Mutating an antibody Fv against a C40 family peptidase

The target is a C40 family peptidase from Actinomycetota, possibly a single domain of it: MPTLTRKNPRSVDEAIAWARNQVNNPSKSWDNLCLSFVAHAYGWSGSGVNYAIDHYKNAPATARHDGDTTPPPGALVYWDTGKRAGHVALYLGNGMIASNDVNRQGKIDIVPMSDISKKWGAKYLGWQAPNFPAGG

The starting Fv, with heavy (H:) and light (L:) chains each numbered sequentially: VH: EVQLVQSGAEVKKPGESLNISCKASGYSFTNSFIAWVRQLPGKGLEWMGIIYLGESDTRYSPSFQGQVTISADKSISTAYLQWRSLKASDSAVYYCARFTAGRAEEILWGRGTLVTVSS VL: QSVLTQPPSVSGAPGQRVTISCAGSSSNMDDTHVVYWYQQLPGTAPKLLIYGDDERPSGVPDRFSGSKSGTSASLAITGLQAEDEADYYCQSNVLSLDGRGVFGTGTKVTVL

Co-folded model of the target and the binder:
């Protein structure tokens, strides 16, 4: 279980269950809203940060797990996509993520974590525990 | 058919400026990157840089940073590669390639633009 | 800029198997990187053969296969045919090119 620096409204299991439910019952369009999606999974109304890649890179080095391809379920996993924002998804375990905009624009789908690297040409950055600044 | 149409061959002298283009025809350009790739005569492929067409974000290979300018006009789905002052060593074929996020299998290459710089 | 090293040439008779190595380092070819492979027929633009280390686009025959282990990638061509005579390039970091995504040095495949 990742150590949290601020208590999330939802547990890991609750966040994963919520994210899975978004596949067929989306609460809104998630187009270009990867960081917002994972913040909502943990019960926040927003992430407090504009860009997924900044959310990762601004974290203390002791909180980042650079290059570690074995995150625990509930971790946030990050990529440099070549865009300003980068990308973040919710790790579900067993090599699977819940992510916006992977199969269907604006939708949530469950796909292999490797799909982002393989199909987007994105560089995997690493993972961290779900921690959202006070603006979240 | 989706195609990348590159501007025609150029014959230039050292010190001249040049702007070559790569027009993407077809639908859906907002999630696309255009990469520029140089191939010197008889040599391999060299990555120069990319531009994200949605926001005109650019990234350059360190070898080409400051040597060329990559830009785009998204209203006409066209990317550009520009030199302020050509050198004889810039003689090469320049390819553009389009990458669409999440659809790597749809990578598309232009036919190349031959640039000849000689005194 | 980091370098992905390929043998300058490989050759094989029709029907044979050839392999092309692409050697890198942890900075351009570890588990956080993916490799693409391209074929360039003489006088033409490159064409995608393999993406995401080992995936084939539609229309690429299954006699082309990619693999990656450690800091090295490999392209295999089985059932070699005359039309496979071309230059082949690996590339890492296709969309994340902070100076680490580069083409390999290139390999000429000759069909004997």
């Amino acid at each position: 279980m990742p150590t949290l620096t601020r208590k999330n409204p939802r547990s890991v299991d609750e966040a994963i269950a919520w994210a899975r439910n978004q596949v067929n019952n989306p609460s809104k369009s998630w187009d270009n809203l990867c960081l917002s999606f994972v913040a909502h999974a943990y019960g926040w109304s927003g992430s407090g940060v504009n860009y997924a890649i900044d959310h990762y890179k601004n974290a203390p080095a002791t909180a980042r797990h650079d290059g570690d391809t074995t995150p625990p379920p509930g971790a946030l996993v990050y990529w440099d996509t070549g865009k300003r924002a980068g990308h973040v998804a919710l790790y579900l375990g067993n090599g699977m993520i819940a992510s916006n905009d992977v199969n269907r624009q604006g939708k949530i789908d469950i796909v292999p974590m490797s799909d982002i690297s393989k199909k987007w040409g994105a560089k995997y950055l690493g993972w961290q525990a779900p921690n959202f600044p006070a603006g979240g | 058919e989706v195609q990348l149409v590159q501007s025609g061959a150029e014959v230039k002298k050292p010190g001249e400026s040049l702007n070559i283009s790569c027009k993407a025809s077809g639908y859906s350009f907002t999630n696309s990157f255009i990469a520029w790739v140089r191939q010197l005569p008889g040599k391999g492929l060299e990555w120069m840089g990319i531009i994200y067409l949605g926001e005109s974000d650019t990234r350059y290979s360190p070898s080409f940073q400051g040597q060329v300018t990559i830009s785009a006009d998204k209203s006409i789905s066209t990317a550009y590669l520009q030199w302020r002052s050509l050198k004889a060593s810039d003689s090469a074929v320049y390819y553009c390639a389009r990458f669409t996020a999440g659809r790597a299998e749809e990578i598309l290459w232009g036919r190349g633009t031959l640039v000849t710089v000689s005194s | 800029q980091s370098v992905l090293t390929q043998p300058p040439s490989v050759s094989g008779a029709p029907g044979q198997r050839v392999t092309i190595s692409c050697a890198g380092s942890s900075s351009n070819m570890d588990d956080t990187h993916v490799v693409y492979w391209y074929q360039q027929l003489p006088g033409t633009a490159p064409k995608l053969l393999i993406y995401g280390d080992d995936e084939r686009p539609s229309g690429v025959p299954d006699r082309f296969s990619g693999s990656k282990s450690g800091t090295s990638a490999s392209l295999a061509i089985t059932g070699l045919q005359a039309e496979d005579e071309a230059d082949y390039y690996c590339q890492s970091n296709v969309l994340s090119l902070d100076g680490r995504g580069v083409f390999g040095t290139g390999t000429k495949v000759t069909v004997l």

All structures and effects on binding here are computed, not measured.

The first mutant is H:R59Y/L:Y36G/L:L95V. H:R59 forms a salt bridge with target D80 and lies against G82, while L:Y36 and the L:L95 backbone hydrogen-bond to the target main chain at K118 and G121, respectively. Predicted affinity is much lower, and no reliable pose emerges. Losing the arginine's charge and the tyrosine's hydroxyl could both hurt, but the effects cannot be separated.

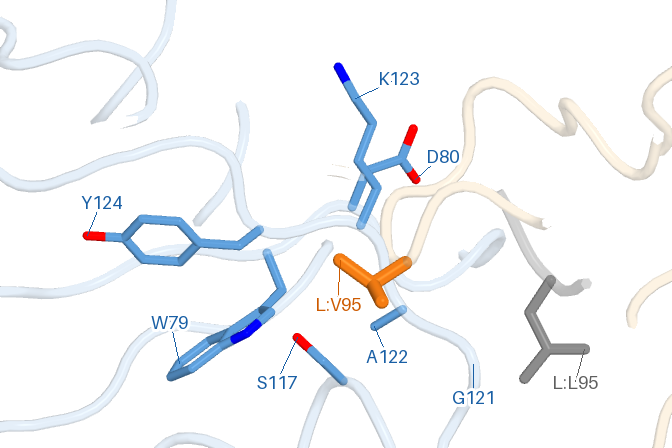
L:L95V near target D80, G121 and K123, with the old side chain gray, the new one orange and target residues blue. Dashes in these pictures mark polar contacts in a single prediction; a bond that most other predictions lack is treated as absent in the text.

L:D98I replaces a CDR-L3 aspartate that only grazes target D80. It is predicted to destabilize the complex severely, leaving the binding mode uncertain. So faint a contact does not explain this; perhaps the aspartate helps shape its loop.

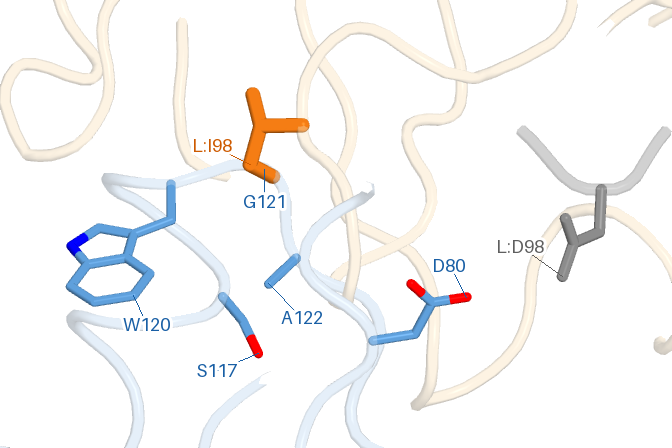
L:D98I with target D80, S117 and W120.

In CDR-L2, L:D54V changes an aspartate that pairs with K118 on a target helix. Predicted affinity falls sharply, and the Fv cannot be placed with confidence. Valine has no charge to offer the lysine, which is the likely cost.

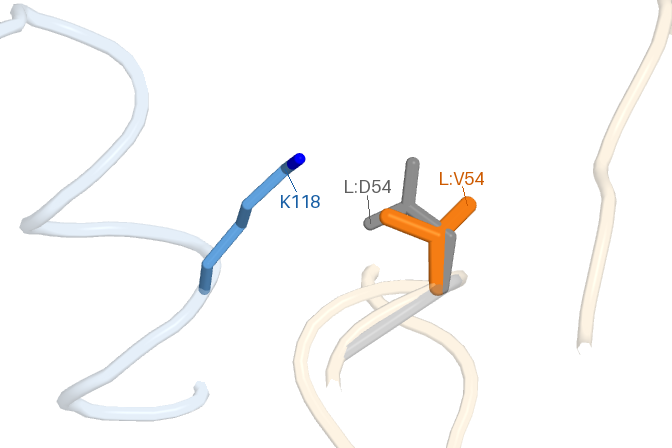
L:D54V beside target K118.

H:A104D/L:Y36Q/L:D54E alters three residues facing that helix. H:A104 rests on target K119 and shares a backbone hydrogen bond with it, while L:Y36 and L:D54 hold K118. The combination is predicted to be strongly destabilizing, with no dependable pose. Keeping an acid at L:54 is not enough here, though any of the three mutations could be responsible.

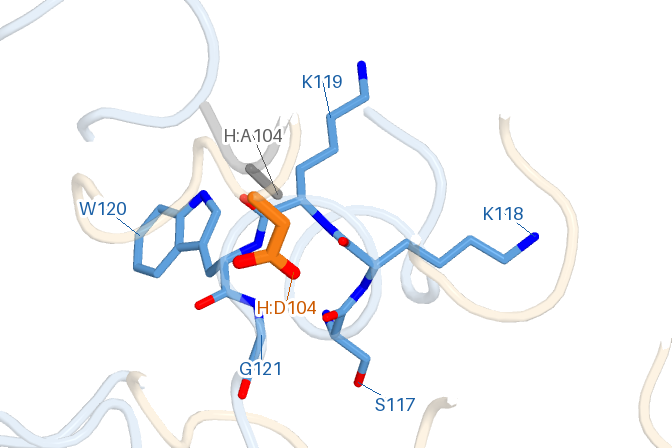
H:A104D against target S117 through G121.

Next is H:T100V/H:G102P/L:L95V. In CDR-H3, H:T100 brushes target K119 and H:G102 makes a backbone hydrogen bond to it; L:L95 makes one to G121. Predicted affinity is higher, and this becomes the best design so far. H:P102 now packs against target W120, H:V100 has no persistent contact, and L:V95 lightly touches T81, G82 and W120 through A122. Proline may stiffen the loop while giving the tryptophan a nonpolar partner, but credit belongs to the set. L:L95V, also in the first mutant, is evidently tolerable in this company.

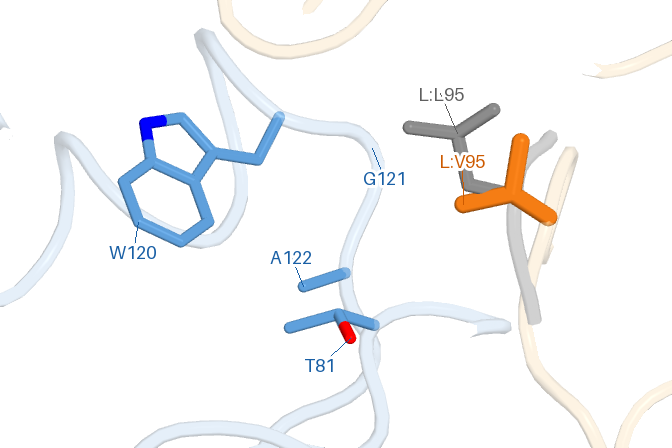
L:L95V among target T81, W120, G121 and A122.

On that background, H:R103Y swaps a residue whose backbone hydrogen-bonds to target K119. The complex is predicted to be far less stable, and its geometry is unresolved. Tyrosine could make the same backbone bond, so the contacts offer no explanation; the arginine's charge or flexibility may matter.

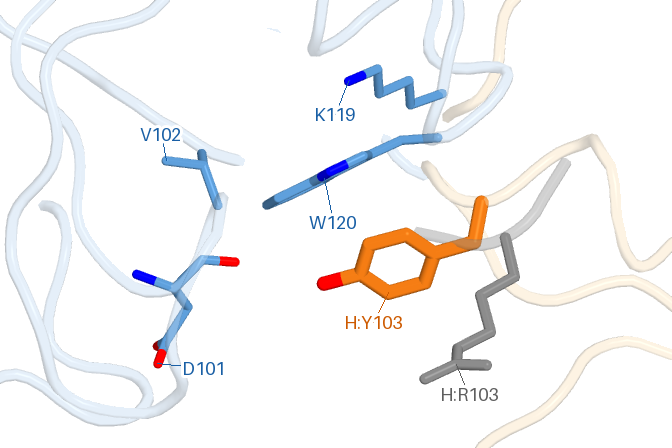
H:R103Y near target D101, V102, K119 and W120.

H:F99H/L:D54G/L:V95A combines two lightly engaged positions, H:F99 by target W120 and L:V95 by T81 and G121, with the aspartate that binds K118. Predicted affinity is far lower, without a trustworthy pose. The missing salt bridge is a suspect, although two other side chains change with it.

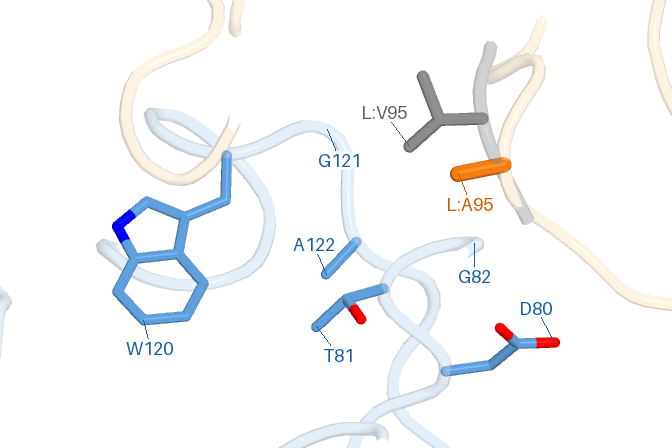
L:V95A with target T81, G82 and G121.

L:D54G is then made alone, removing the side chain paired with target K118. This too is predicted to destabilize the complex greatly, and no clear pose is found. It could account for the preceding result by itself. With both valine and glycine unfavorable, the carboxylate is probably what counts.

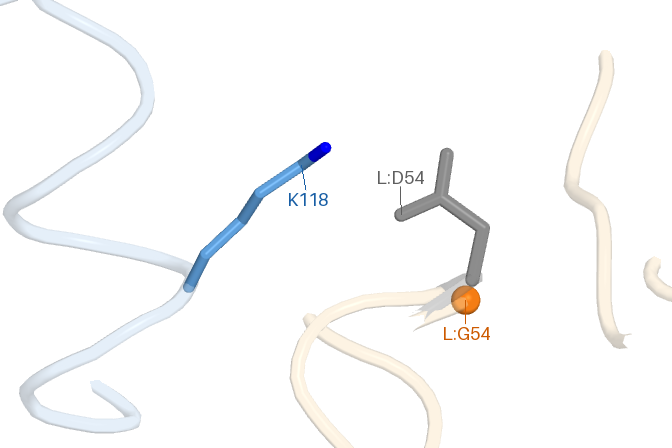
L:D54G beside target K118.

H:A101Q lengthens a CDR-H3 residue that sits against target W120. The mutation is predicted to stabilize the complex and is carried forward. Glutamine keeps that packing and adds hydrogen bonds to K83 and to the backbones of T81 and W120, while H:A104 shifts its packing from K119 to W120. An amide can both donate and accept hydrogen bonds, which probably lets it tie the target's loop to the neighboring helix.

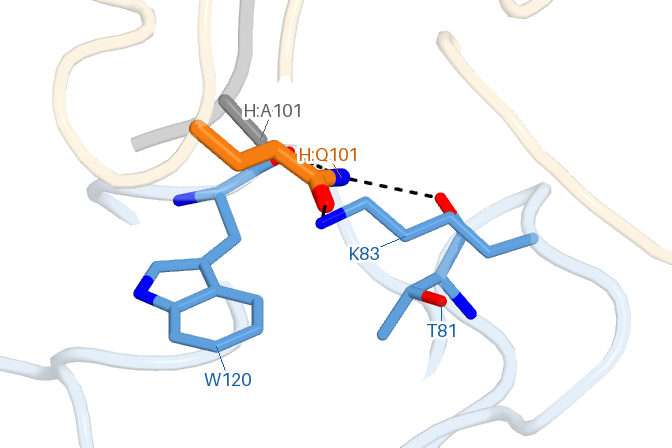
H:A101Q with target T81, K83 and W120.

L:L97S shortens a leucine that contacts target I53, K57 and D80 and bonds to D80 through its backbone. Predicted affinity is essentially unchanged, so leucine stays. Serine just skims D80, and the H:R59 salt bridge to D80 disappears as well. These contacts seem dispensable in this setting.

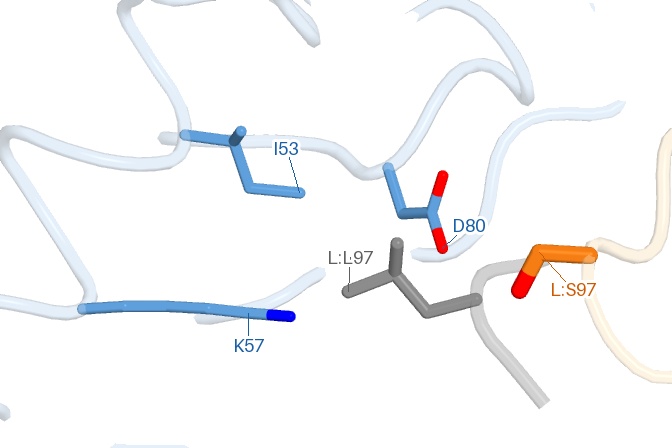
L:L97S near target I53, K57 and D80.

In H:F33L/L:Y51N/L:G52K, the CDR-H1 phenylalanine lies on target G82 and K83. Framework residue L:Y51 has marginal contact with K118 and K119, and L:G52 with K118. A large loss of predicted affinity follows, with no settled pose. Leucine may cover the glycine less well than a flat ring, and the new lysine may repel K118, but neither idea is tested alone.

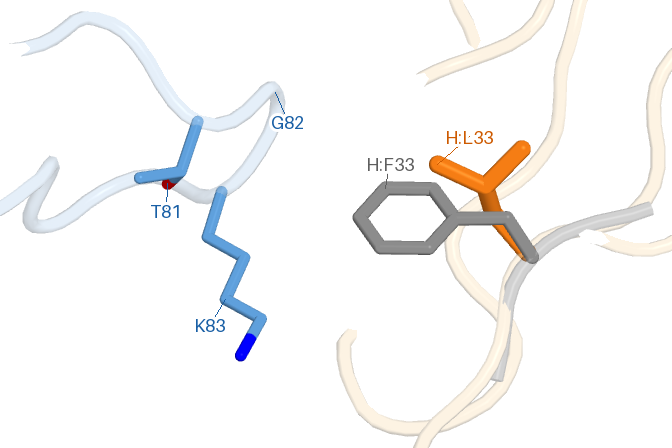
H:F33L over target T81, G82 and K83.

L:D53N neutralizes a CDR-L2 aspartate with no lasting target contact. The complex is predicted to be much less stable than with the best design so far. Asparagine hydrogen-bonds to target D13, outside the main site, while H:A104 loses its packing on W120 and L:Y36 its bond to the K118 backbone. The Fv may have shifted, perhaps because the acid helped orient it toward the helix's lysines.

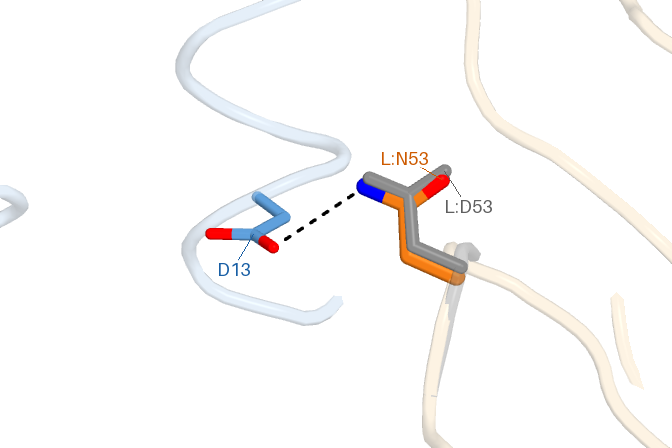
L:D53N with target D13.

H:N31E/H:E105R/L:D54S changes the charge at three positions. H:N31 hydrogen-bonds to target K83, H:E105 is just within reach of K119, and L:D54 pairs with K118. Predicted affinity drops steeply, and the pose is undetermined. Losing the L:D54 carboxylate may suffice, and an arginine near K119 could add repulsion.

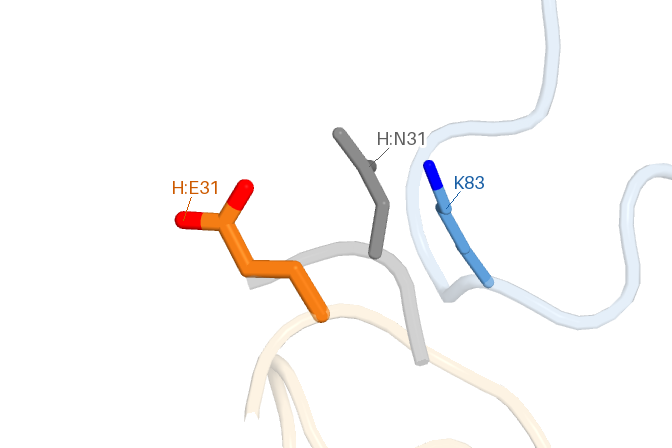
H:N31E beside target K83.

H:A104Y puts an aromatic ring where alanine touches target W120 and bonds to the K119 backbone. Predicted affinity rises, making this the best design so far. Tyrosine keeps the backbone bond and packs on K119, and L:Y36 gains a hydrogen bond to the S117 backbone. The ring probably suits the lysine's long aliphatic stem, a surface the aspartate tried earlier would cover poorly.

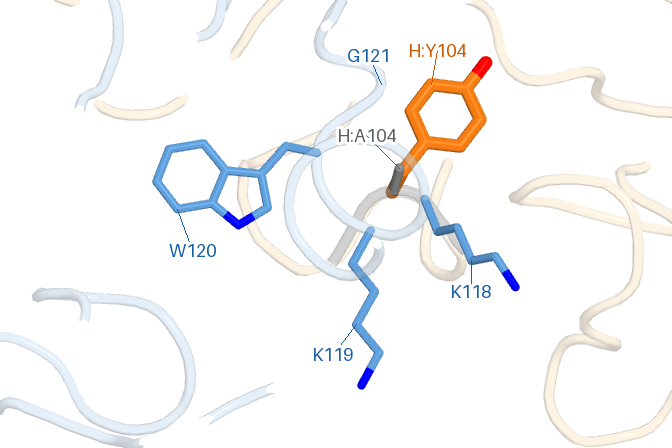
H:A104Y against target K118 through G121.

H:F33V/L:Y51L/L:D54S replaces the ring on target G82 and K83, the tyrosine skirting K118 and K119, and the aspartate bound to K118. It is predicted to destabilize the complex heavily, yielding no credible pose. Because L:D54 changes too, this says little about either aromatic position.

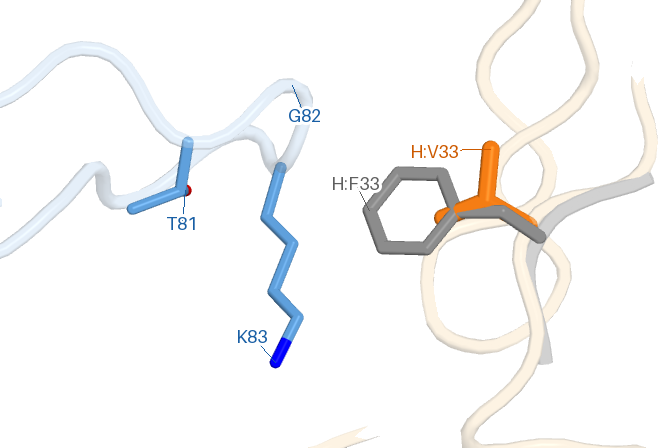
H:F33V over target T81, G82 and K83.

The best design overall carries H:T100V/H:A101Q/H:G102P/H:A104Y/L:L95V, with a confidently modelled interface and much higher predicted affinity than the start: VH: EVQLVQSGAEVKKPGESLNISCKASGYSFTNSFIAWVRQLPGKGLEWMGIIYLGESDTRYSPSFQGQVTISADKSISTAYLQWRSLKASDSAVYYCARFVQPRYEEILWGRGTLVTVSS VL: QSVLTQPPSVSGAPGQRVTISCAGSSSNMDDTHVVYWYQQLPGTAPKLLIYGDDERPSGVPDRFSGSKSGTSASLAITGLQAEDEADYYCQSNVVSLDGRGVFGTGTKVTVL

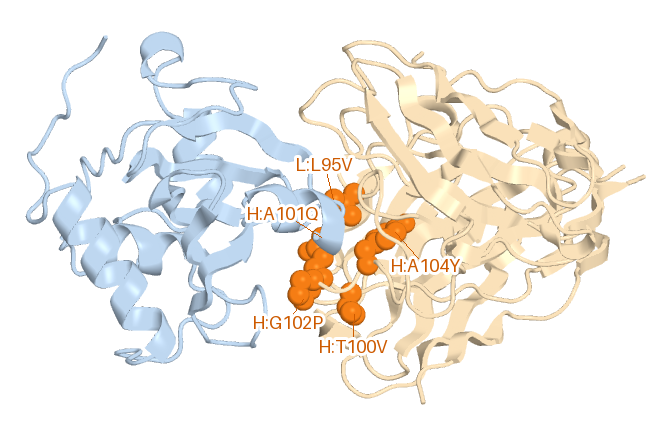
The final complex, with the target pale blue, the Fv pale orange and side chains that differ from the start as orange spheres.

The predictions favor a binder that grips both the target's S117 to W120 helix and its D80 to R84 loop. K118 wants acidic partners, supplied by L:D54 and L:E55. In CDR-H3, glutamine at H:101 bridges loop and helix, and tyrosine at H:104 covers K119. Proline at H:102 fits against W120, though it is only tested alongside valines at H:100 and L:95.

H:F33 on G82 and K83, H:R59 at D80 and L:Y36 along the helix backbone look worth keeping, but none is mutated alone. L:L97 tolerates serine. The predictions argue against removing the acids at L:53, L:54 or L:98, or replacing H:R103 with tyrosine, even where the side chain makes little direct contact.